Interviewer: The target is a bacterial pyridoxamine 5'-phosphate oxidase N-terminal domain-containing protein: MVVLPEQVCKAWDNRKDAVVFSTADVNGVPNSIYVKSVSRYSESLIVIVDNYFHKTRKNILAGGKASILFITNEGKSYQLKGSVRYLQSGEIYDDMKRWNPSRHPGHAAACLEVEEVYSGSERIA

The starting nanobody, numbered sequentially along its chain, is: EVQLLESGGGLVQPGGSLRLSCAASGFTISSYLMSWVRQAPGKGPEWVSGIFPRTGRAYYADSVKGRFTISRDNSKNTLYLQMNSLRAEDTAVYYCARSLLLGIPDAVAYRGQGTLVTVSS

Predicted structure:
């Protein structure tokens, strides 16, 4: 895991709307979804809630790499890449159940363990 | 720019109480995973307690559960550790930290300089 640069932590807090969460199957075929149920757990780990995953869940369970792409209100884009842990219990999952809207099922916490950080095209961590 | 300033340590008798404070600047504490980590003389660091960003849910090491309470005051950007029923084994330097993972004392992004708690028997 890497530590998010402070500029990225601030950018995360200034996100415009949903993030794009991308995964890949065993053959490298990508699947991308918009996600609003997302939170920064720490400076190395982002939690994405499995409320209604389908192909994304299959890709995660097969162990593929993933990314989060987000844009700030000022139009700057950032990408976080890494591995995903799929949690259905424990402290991160329990905390997710407290902030995920109760109308959503919250099947699991998909935890992106950040390995690479990009500002636009430039790798910055 | 990121600063963590611990205070409130001191000498206390077994069974006594202390409240530690950690004044944070350069960031908003409610947006980060915050922890207390301690290090006794001659020992490795030990994770004591943590508080989740956003929700404020608290977690504790088994050694302090029921005796210590972590809290934060977002209006003062300050983290607290209320320590009750203190024991000699609680003697340590206590550090406020921005943590990367709960329960892992070395997994920190930032750590303060610490405040010494001495529990004399």
């Amino acid at each position: 895991m890497v530590v998010l640069p402070e500029q990225v932590c601030k950018a995360w807090d200034n996100r415009k709307d949903a993030v794009v969460f991308s995964t890949a199957d065993v053959n490298g075929v990508p699947n991308s979804i918009y996600v609003k149920s997302v939170s920064r757990y720490s400076e190395s780990l982002i939690v994405i809630v499995d409320n209604y995953f389908h192909k994304t869940r299959k890709n995660i369970l097969a162990g593929g790499k993933a990314s989060i792409l987000f844009i700030t209100n000022e139009g700057k884009s950032y990408q976080l890449k890494g591995s995903v842990r799929y949690l259905q219990s424990g402290e991160i999952y329990d905390d997710m159940k407290r902030w995920n809207p109760s109308r959503h099922p919250g099947h699991a916490a998909a935890c992106l363990e950040v390995e690479e950080v990009y500002s636009g095209s430039e790798r910055i961590a | 720019e990121v600063q963590l300033l611990e205070s409130g340590g001191g000498l206390v008798q077994p069974g006594g109480s202390l409240r530690l404070s950690c004044a944070a600047s350069g960031f908003t504490i409610s947006s980060y995973l915050m922890s207390w980590v301690r290090q006794a003389p001659g020992k490795g660091p030990e994770w004591v307690s943590g508080i989740f960003p956003r929700t404020g849910r608290a977690y504790y090491a088994d050694s302090v559960k029921g005796r210590f309470t972590i809290s934060r005051d977002n209006s003062k950007n300050t983290l607290y550790l209320q320590m009750n029923s203190l024991r000699a084994e609680d003697t340590a330097v206590y550090y406020c930290a921005r943590s990367l993972l709960l329960g892992i004392p070395d997994a920190v992004a930032y750590r303060g300089q610490g405040t010494l708690v001495t529990v004399s028997s």

Designer: All structures and outcomes here are computed predictions about the binding interface, not measurements.

Interviewer: Does the binder variant R54M/Y59G/L101I hold the target more tightly than the starting design does?

Designer: No, about as tightly in the prediction, so the start remains the current lead. In CDR2, binder R54 loses its contact with target W99, Y59 with target E91, and the unchanged F52 with target I92. In CDR3, isoleucine at 101 rests against target M1 as leucine did. The contacts don't explain why these losses cost so little.

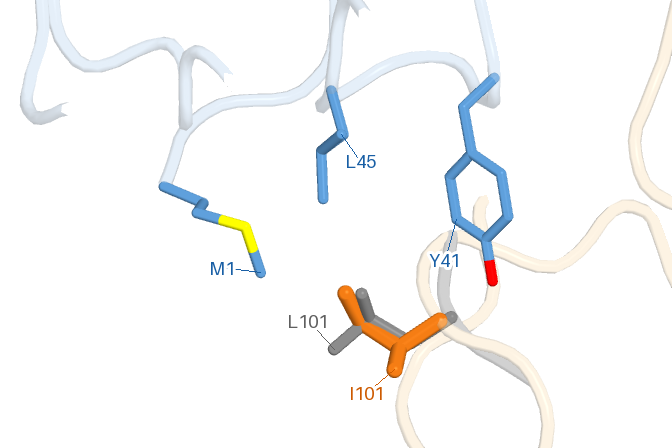
Binder L101I near target M1, Y41 and L45, with the old side chain gray, the new one orange and target residues blue. The close-ups each come from a single predicted structure, whose polar contacts are dashed; the text follows the consensus of the predictions, so the two can differ.

Interviewer: Which direction does affinity move with R54Q/L102N/Y110A?

Designer: Sharply downward, as modelled. In the current lead, binder R54 lies against target W99, the L102 backbone hydrogen-bonds to target Y41, and Y110 grazes target E6. The variant has no reliable binding pose, so I can't say which replacement does the damage.

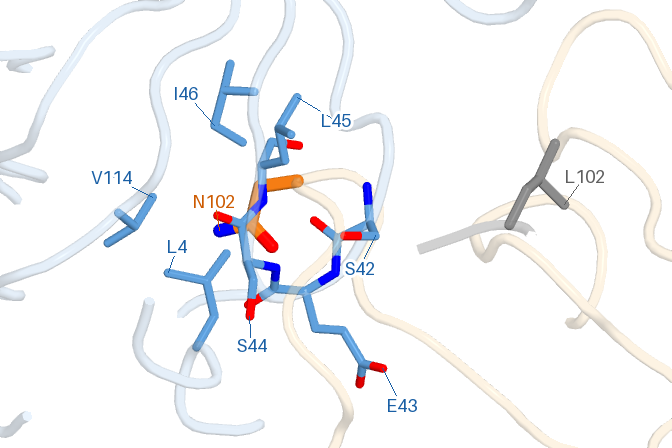
Binder L102N, overlaid on the earlier pose, near target S42, E43, S44 and L45.

Interviewer: Would you call L33M/T55I/Y59R a stronger or weaker binder?

Designer: Much weaker, by prediction, with no convincing placement. Binder L33 normally sits against target Y41 and S42, and Y59 against target E91. Binder T55 touches target W99 and hydrogen-bonds to target D95. Isoleucine has no hydroxyl for that bond, which may be part of the problem.

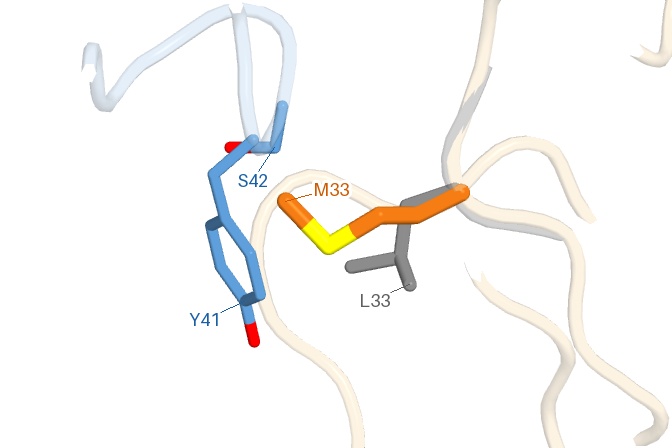
Binder L33M, overlaid on the earlier pose, beside target Y41 and S42.

Interviewer: Give me a call on F52L/L101S: keep, cut or indifferent?

Designer: Cut; predicted binding worsens greatly, and the pose becomes uncertain. Binder F52 spreads its ring across target Y41, E91, I92 and D95, while L101 meets target M1. A smaller leucine and a polar serine plausibly leave both patches poorly covered.

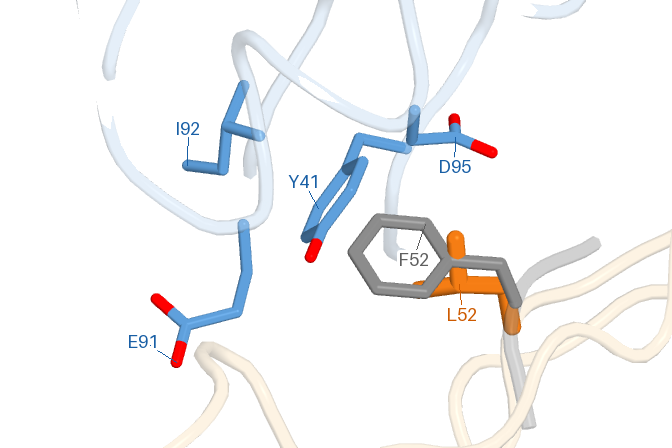
Binder F52L among target Y41, E91, I92 and D95.

Interviewer: Gain, loss or no change from Y32L/L100F?

Designer: A large predicted loss. In the current lead, binder Y32 leans on target R40 and E43. Binder L100 fits against target V3, E43 and S44, with its backbone hydrogen-bonded to target S42. Phenylalanine might crowd that spot, and leucine at 32 might cover less, but there is no trustworthy pose to check against.

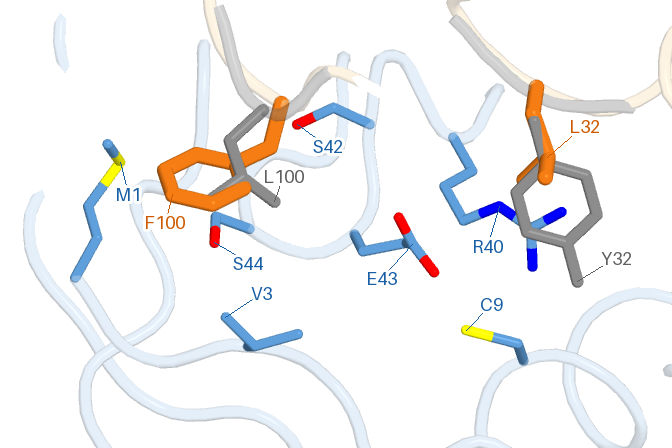
Binder Y32L/L100F, overlaid on the earlier pose, near target V3, R40, S42, E43 and S44.

Interviewer: Does Y32F/L33R bind more tightly than the current lead?

Designer: No, far less tightly in the model, which can't place it with confidence. Binder position 32 loses its hydroxyl beside target R40 and E43. At 33, a long, charged arginine replaces the compact leucine against target Y41 and S42. Either CDR1 change could be responsible.

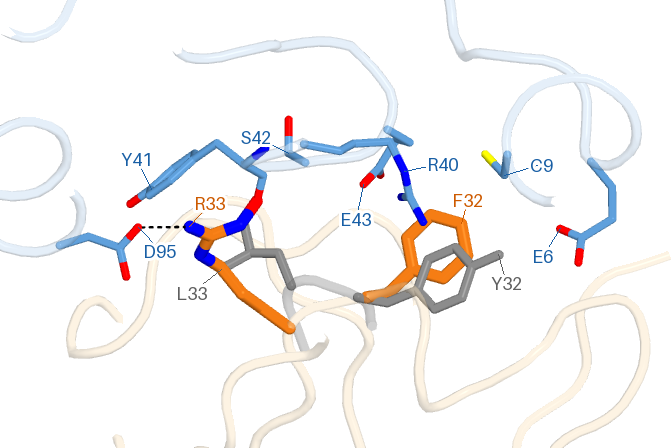
Binder Y32F/L33R near target R40, Y41, S42 and E43.

Interviewer: Which way does affinity go with R54S/R57L/Y110K?

Designer: Upward, in the prediction, and this becomes the current lead. Binder R57 held a positive charge close to target R98. Leucine packs against both D95 and R98 of the target without that charge, so relief of repulsion is a likely contributor, though it isn't isolated. Binder S54 and K110 make no steady contacts, giving up target W99 and a faint touch on target E6. Binder P53 also slips off target Y41.

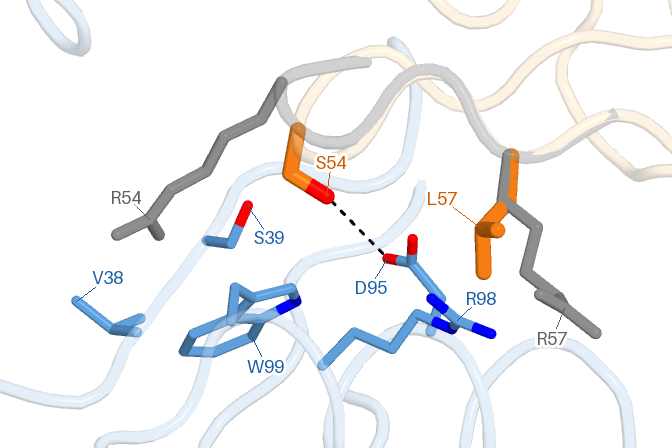
Binder R54S/R57L near target S39, D95, R98 and W99.

Interviewer: Would S31R/L33F make that a stronger or weaker binder?

Designer: Far weaker, as computed, with no dependable pose. Binder S31 hydrogen-bonds through its backbone to target R40, so arginine there could bring like charges together. Phenylalanine at 33 may also be too bulky for the place leucine occupies against target Y41 and S42.

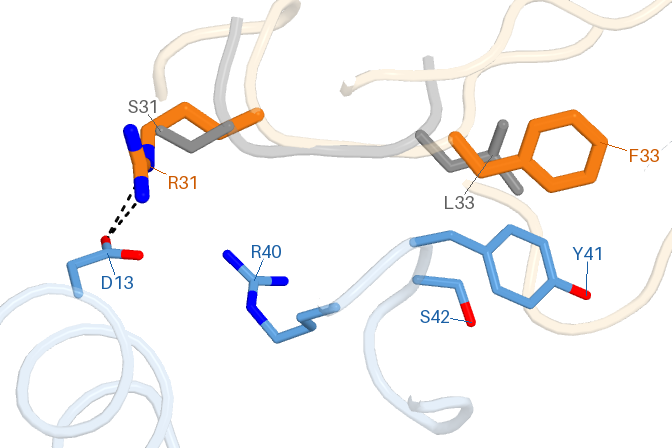
Binder S31R/L33F near target D13, R40, Y41 and S42.

Interviewer: Keep, cut or indifferent on I29V/I104V?

Designer: Keep; predicted binding improves, and both valines join the current lead. Neither binder position touches the target steadily, before or after, so contacts don't explain the gain. Trimming a carbon from each might help CDR1 and CDR3 settle, but that is conjecture.

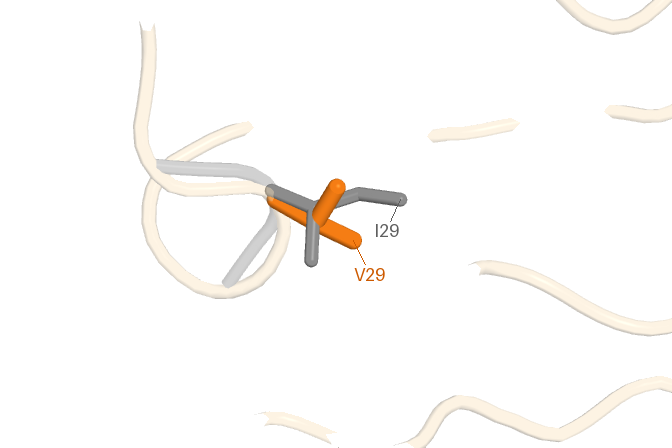
Binder I29V, with no target residue close enough to be drawn.

Interviewer: Is L100I/L101I a gain, a loss or no change?

Designer: A large loss in predicted affinity. Binder I100 keeps the backbone bond to target S42 and the contact with target E43, but loses target V3 and S44. Binder I101 still meets target M1, and it appeared earlier in a neutral variant. That points toward position 100, where branching nearer the backbone probably fits poorly.

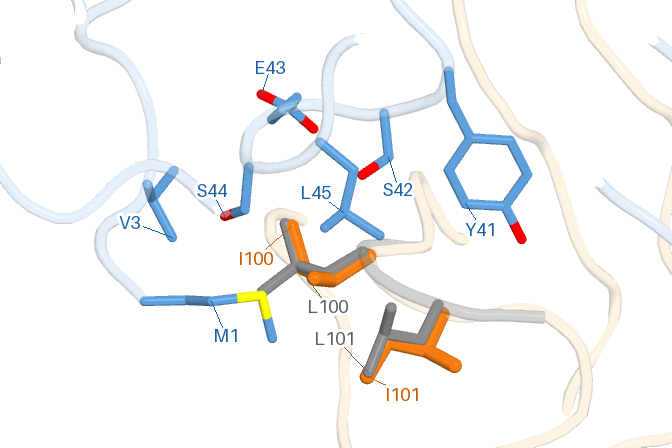
Binder L100I/L101I near target M1, V3, S42, E43 and S44.

Interviewer: Does S54R/L57R/S99P bind more tightly than the current lead?

Designer: No, it's predicted to bind much less tightly. In the current lead's model, binder S54 now hydrogen-bonds to target D95 and touches target W99, whereas arginine only brushes target S39. Binder R57 restores the like-charge pairing with target R98. Proline at 99 grazes target S42 and E43, where serine grazed only the former, and binder L33 loses target S42. Repulsion and a stiffer CDR3 could both contribute.

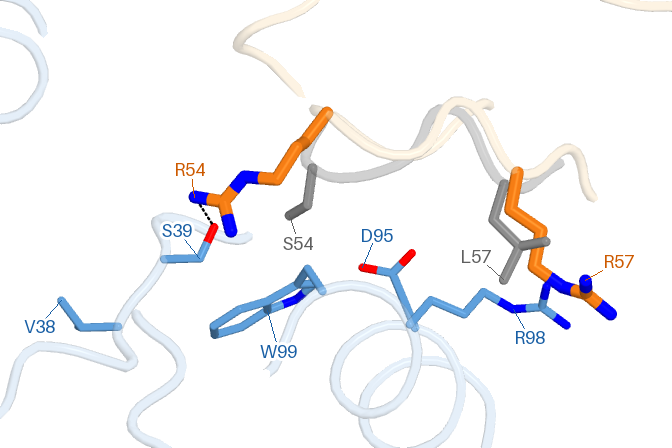
Binder S54R/L57R near target S39, D95, R98 and W99.

Interviewer: Where does affinity move with Y59R/R98H on the binder?

Designer: Steeply downward by prediction, leaving no credible pose. The binder's own R98 forms salt bridges with target E6 and E43, which a shorter, mostly neutral histidine is unlikely to maintain. The variant also removes the binder Y59 ring from target E91, so the blame can't be assigned.

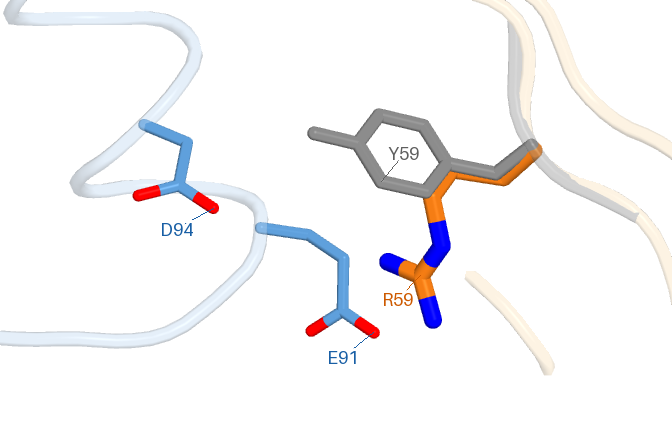
Binder Y59R, overlaid on the earlier pose, near target E91 and D94.

Interviewer: Stronger or weaker with L57R/A107S?

Designer: Much weaker in the model, and its placement is unresolved. Binder A107 has no steady target contact, while L57 lies against target D95 and R98. I suspect the positive charge returning beside that target arginine, although an indirect effect from serine remains possible.

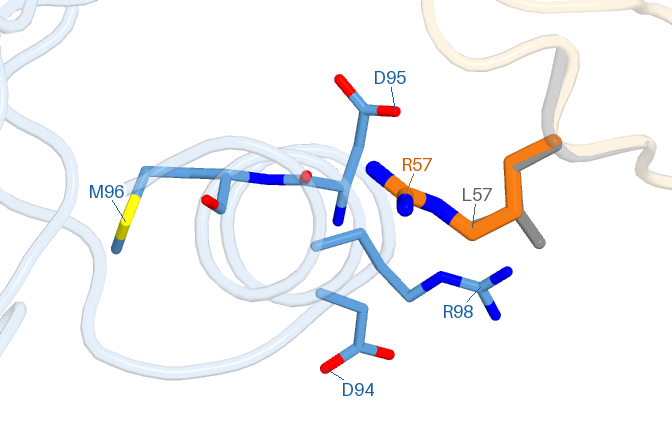
Binder L57R, overlaid on the earlier pose, near target D94, D95, M96 and R98.

Interviewer: What's your call on L33F/T55L/L100F: keep, cut or indifferent?

Designer: Cut; computed binding falls heavily, and no clear pose emerges. Leucine at 55 removes the hydroxyl from a binder threonine that bonds to target D95 and nestles against target R98 and W99. The phenylalanines add bulk at binder 33, against target Y41 and S42, and at binder 100, against target V3, E43 and S44. Any of these could spoil the fit.

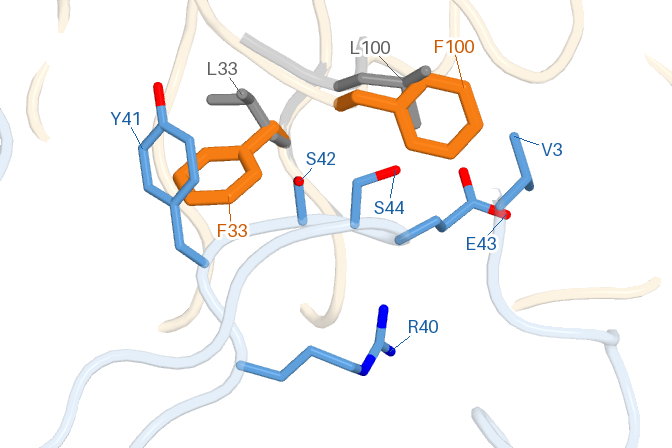
Binder L33F/L100F, overlaid on the earlier pose, near target V3, Y41, S42, E43 and S44.

Interviewer: Gain, loss or no change from S54R/L57S?

Designer: A predicted gain, and both replacements are kept. Where leucine only packed, binder S57 hydrogen-bonds to target D95 and R98. Binder R54 trades serine's contacts with target D95 and W99 for a hydrogen bond to target S39. Binder Y59 gains a bond to the target E91 backbone and L101 reaches target L45, while binder L33 and L102 lose their contacts with target Y41. A small polar residue seems to suit this charged patch, and arginine at 54 may depend on its neighbours.

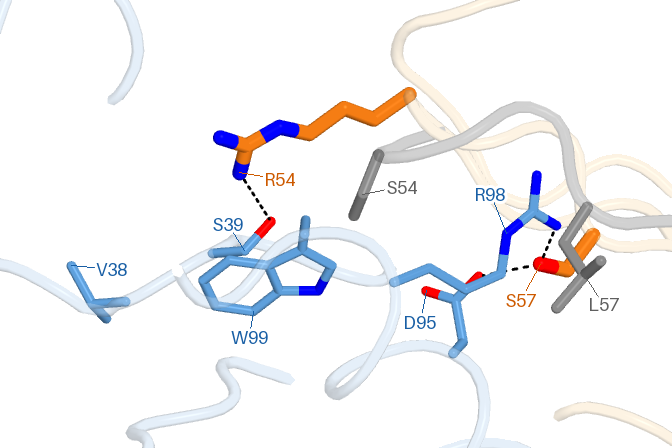
Binder S54R/L57S near target V38, S39, D95, R98 and W99.

Interviewer: Which design comes out best overall?

Designer: That one, with a confidently modelled interface and far better predicted binding than the start. With R54 restored, its net changes are I29V/R57S/I104V/Y110K: EVQLLESGGGLVQPGGSLRLSCAASGFTVSSYLMSWVRQAPGKGPEWVSGIFPRTGSAYYADSVKGRFTISRDNSKNTLYLQMNSLRAEDTAVYYCARSLLLGVPDAVAKRGQGTLVTVSS

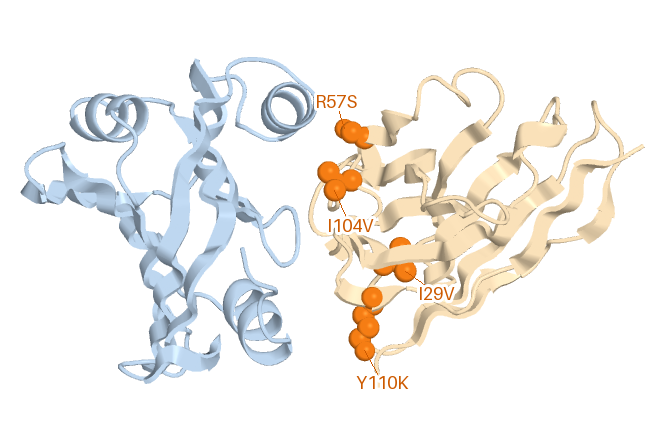
The final complex, with the target pale blue, the binder pale orange and side chains that differ from the start as orange spheres.

Interviewer: So what does this target want from a binder?

Designer: Along the target helix from E91 to W99, the predictions favor an aromatic F52 and small hydroxyl-bearing side chains at binder 55 and 57, bonding to target D95 and R98. Binder Y59 adds contact with target E91, and position 54 tolerates several side chains.

Around target residues 40 to 45 and the target's N-terminus, they favor keeping binder S31, Y32, L33 and L100, a hydrophobic residue at 101, and binder R98 pairing with target E6 and E43. Away from the contacts, they favor valines at binder 29 and 104 together.

They argue against arginine at binder 57, larger side chains at 33, and isoleucine or phenylalanine at 100. Every variant combines replacements, so each of these preferences is an inference.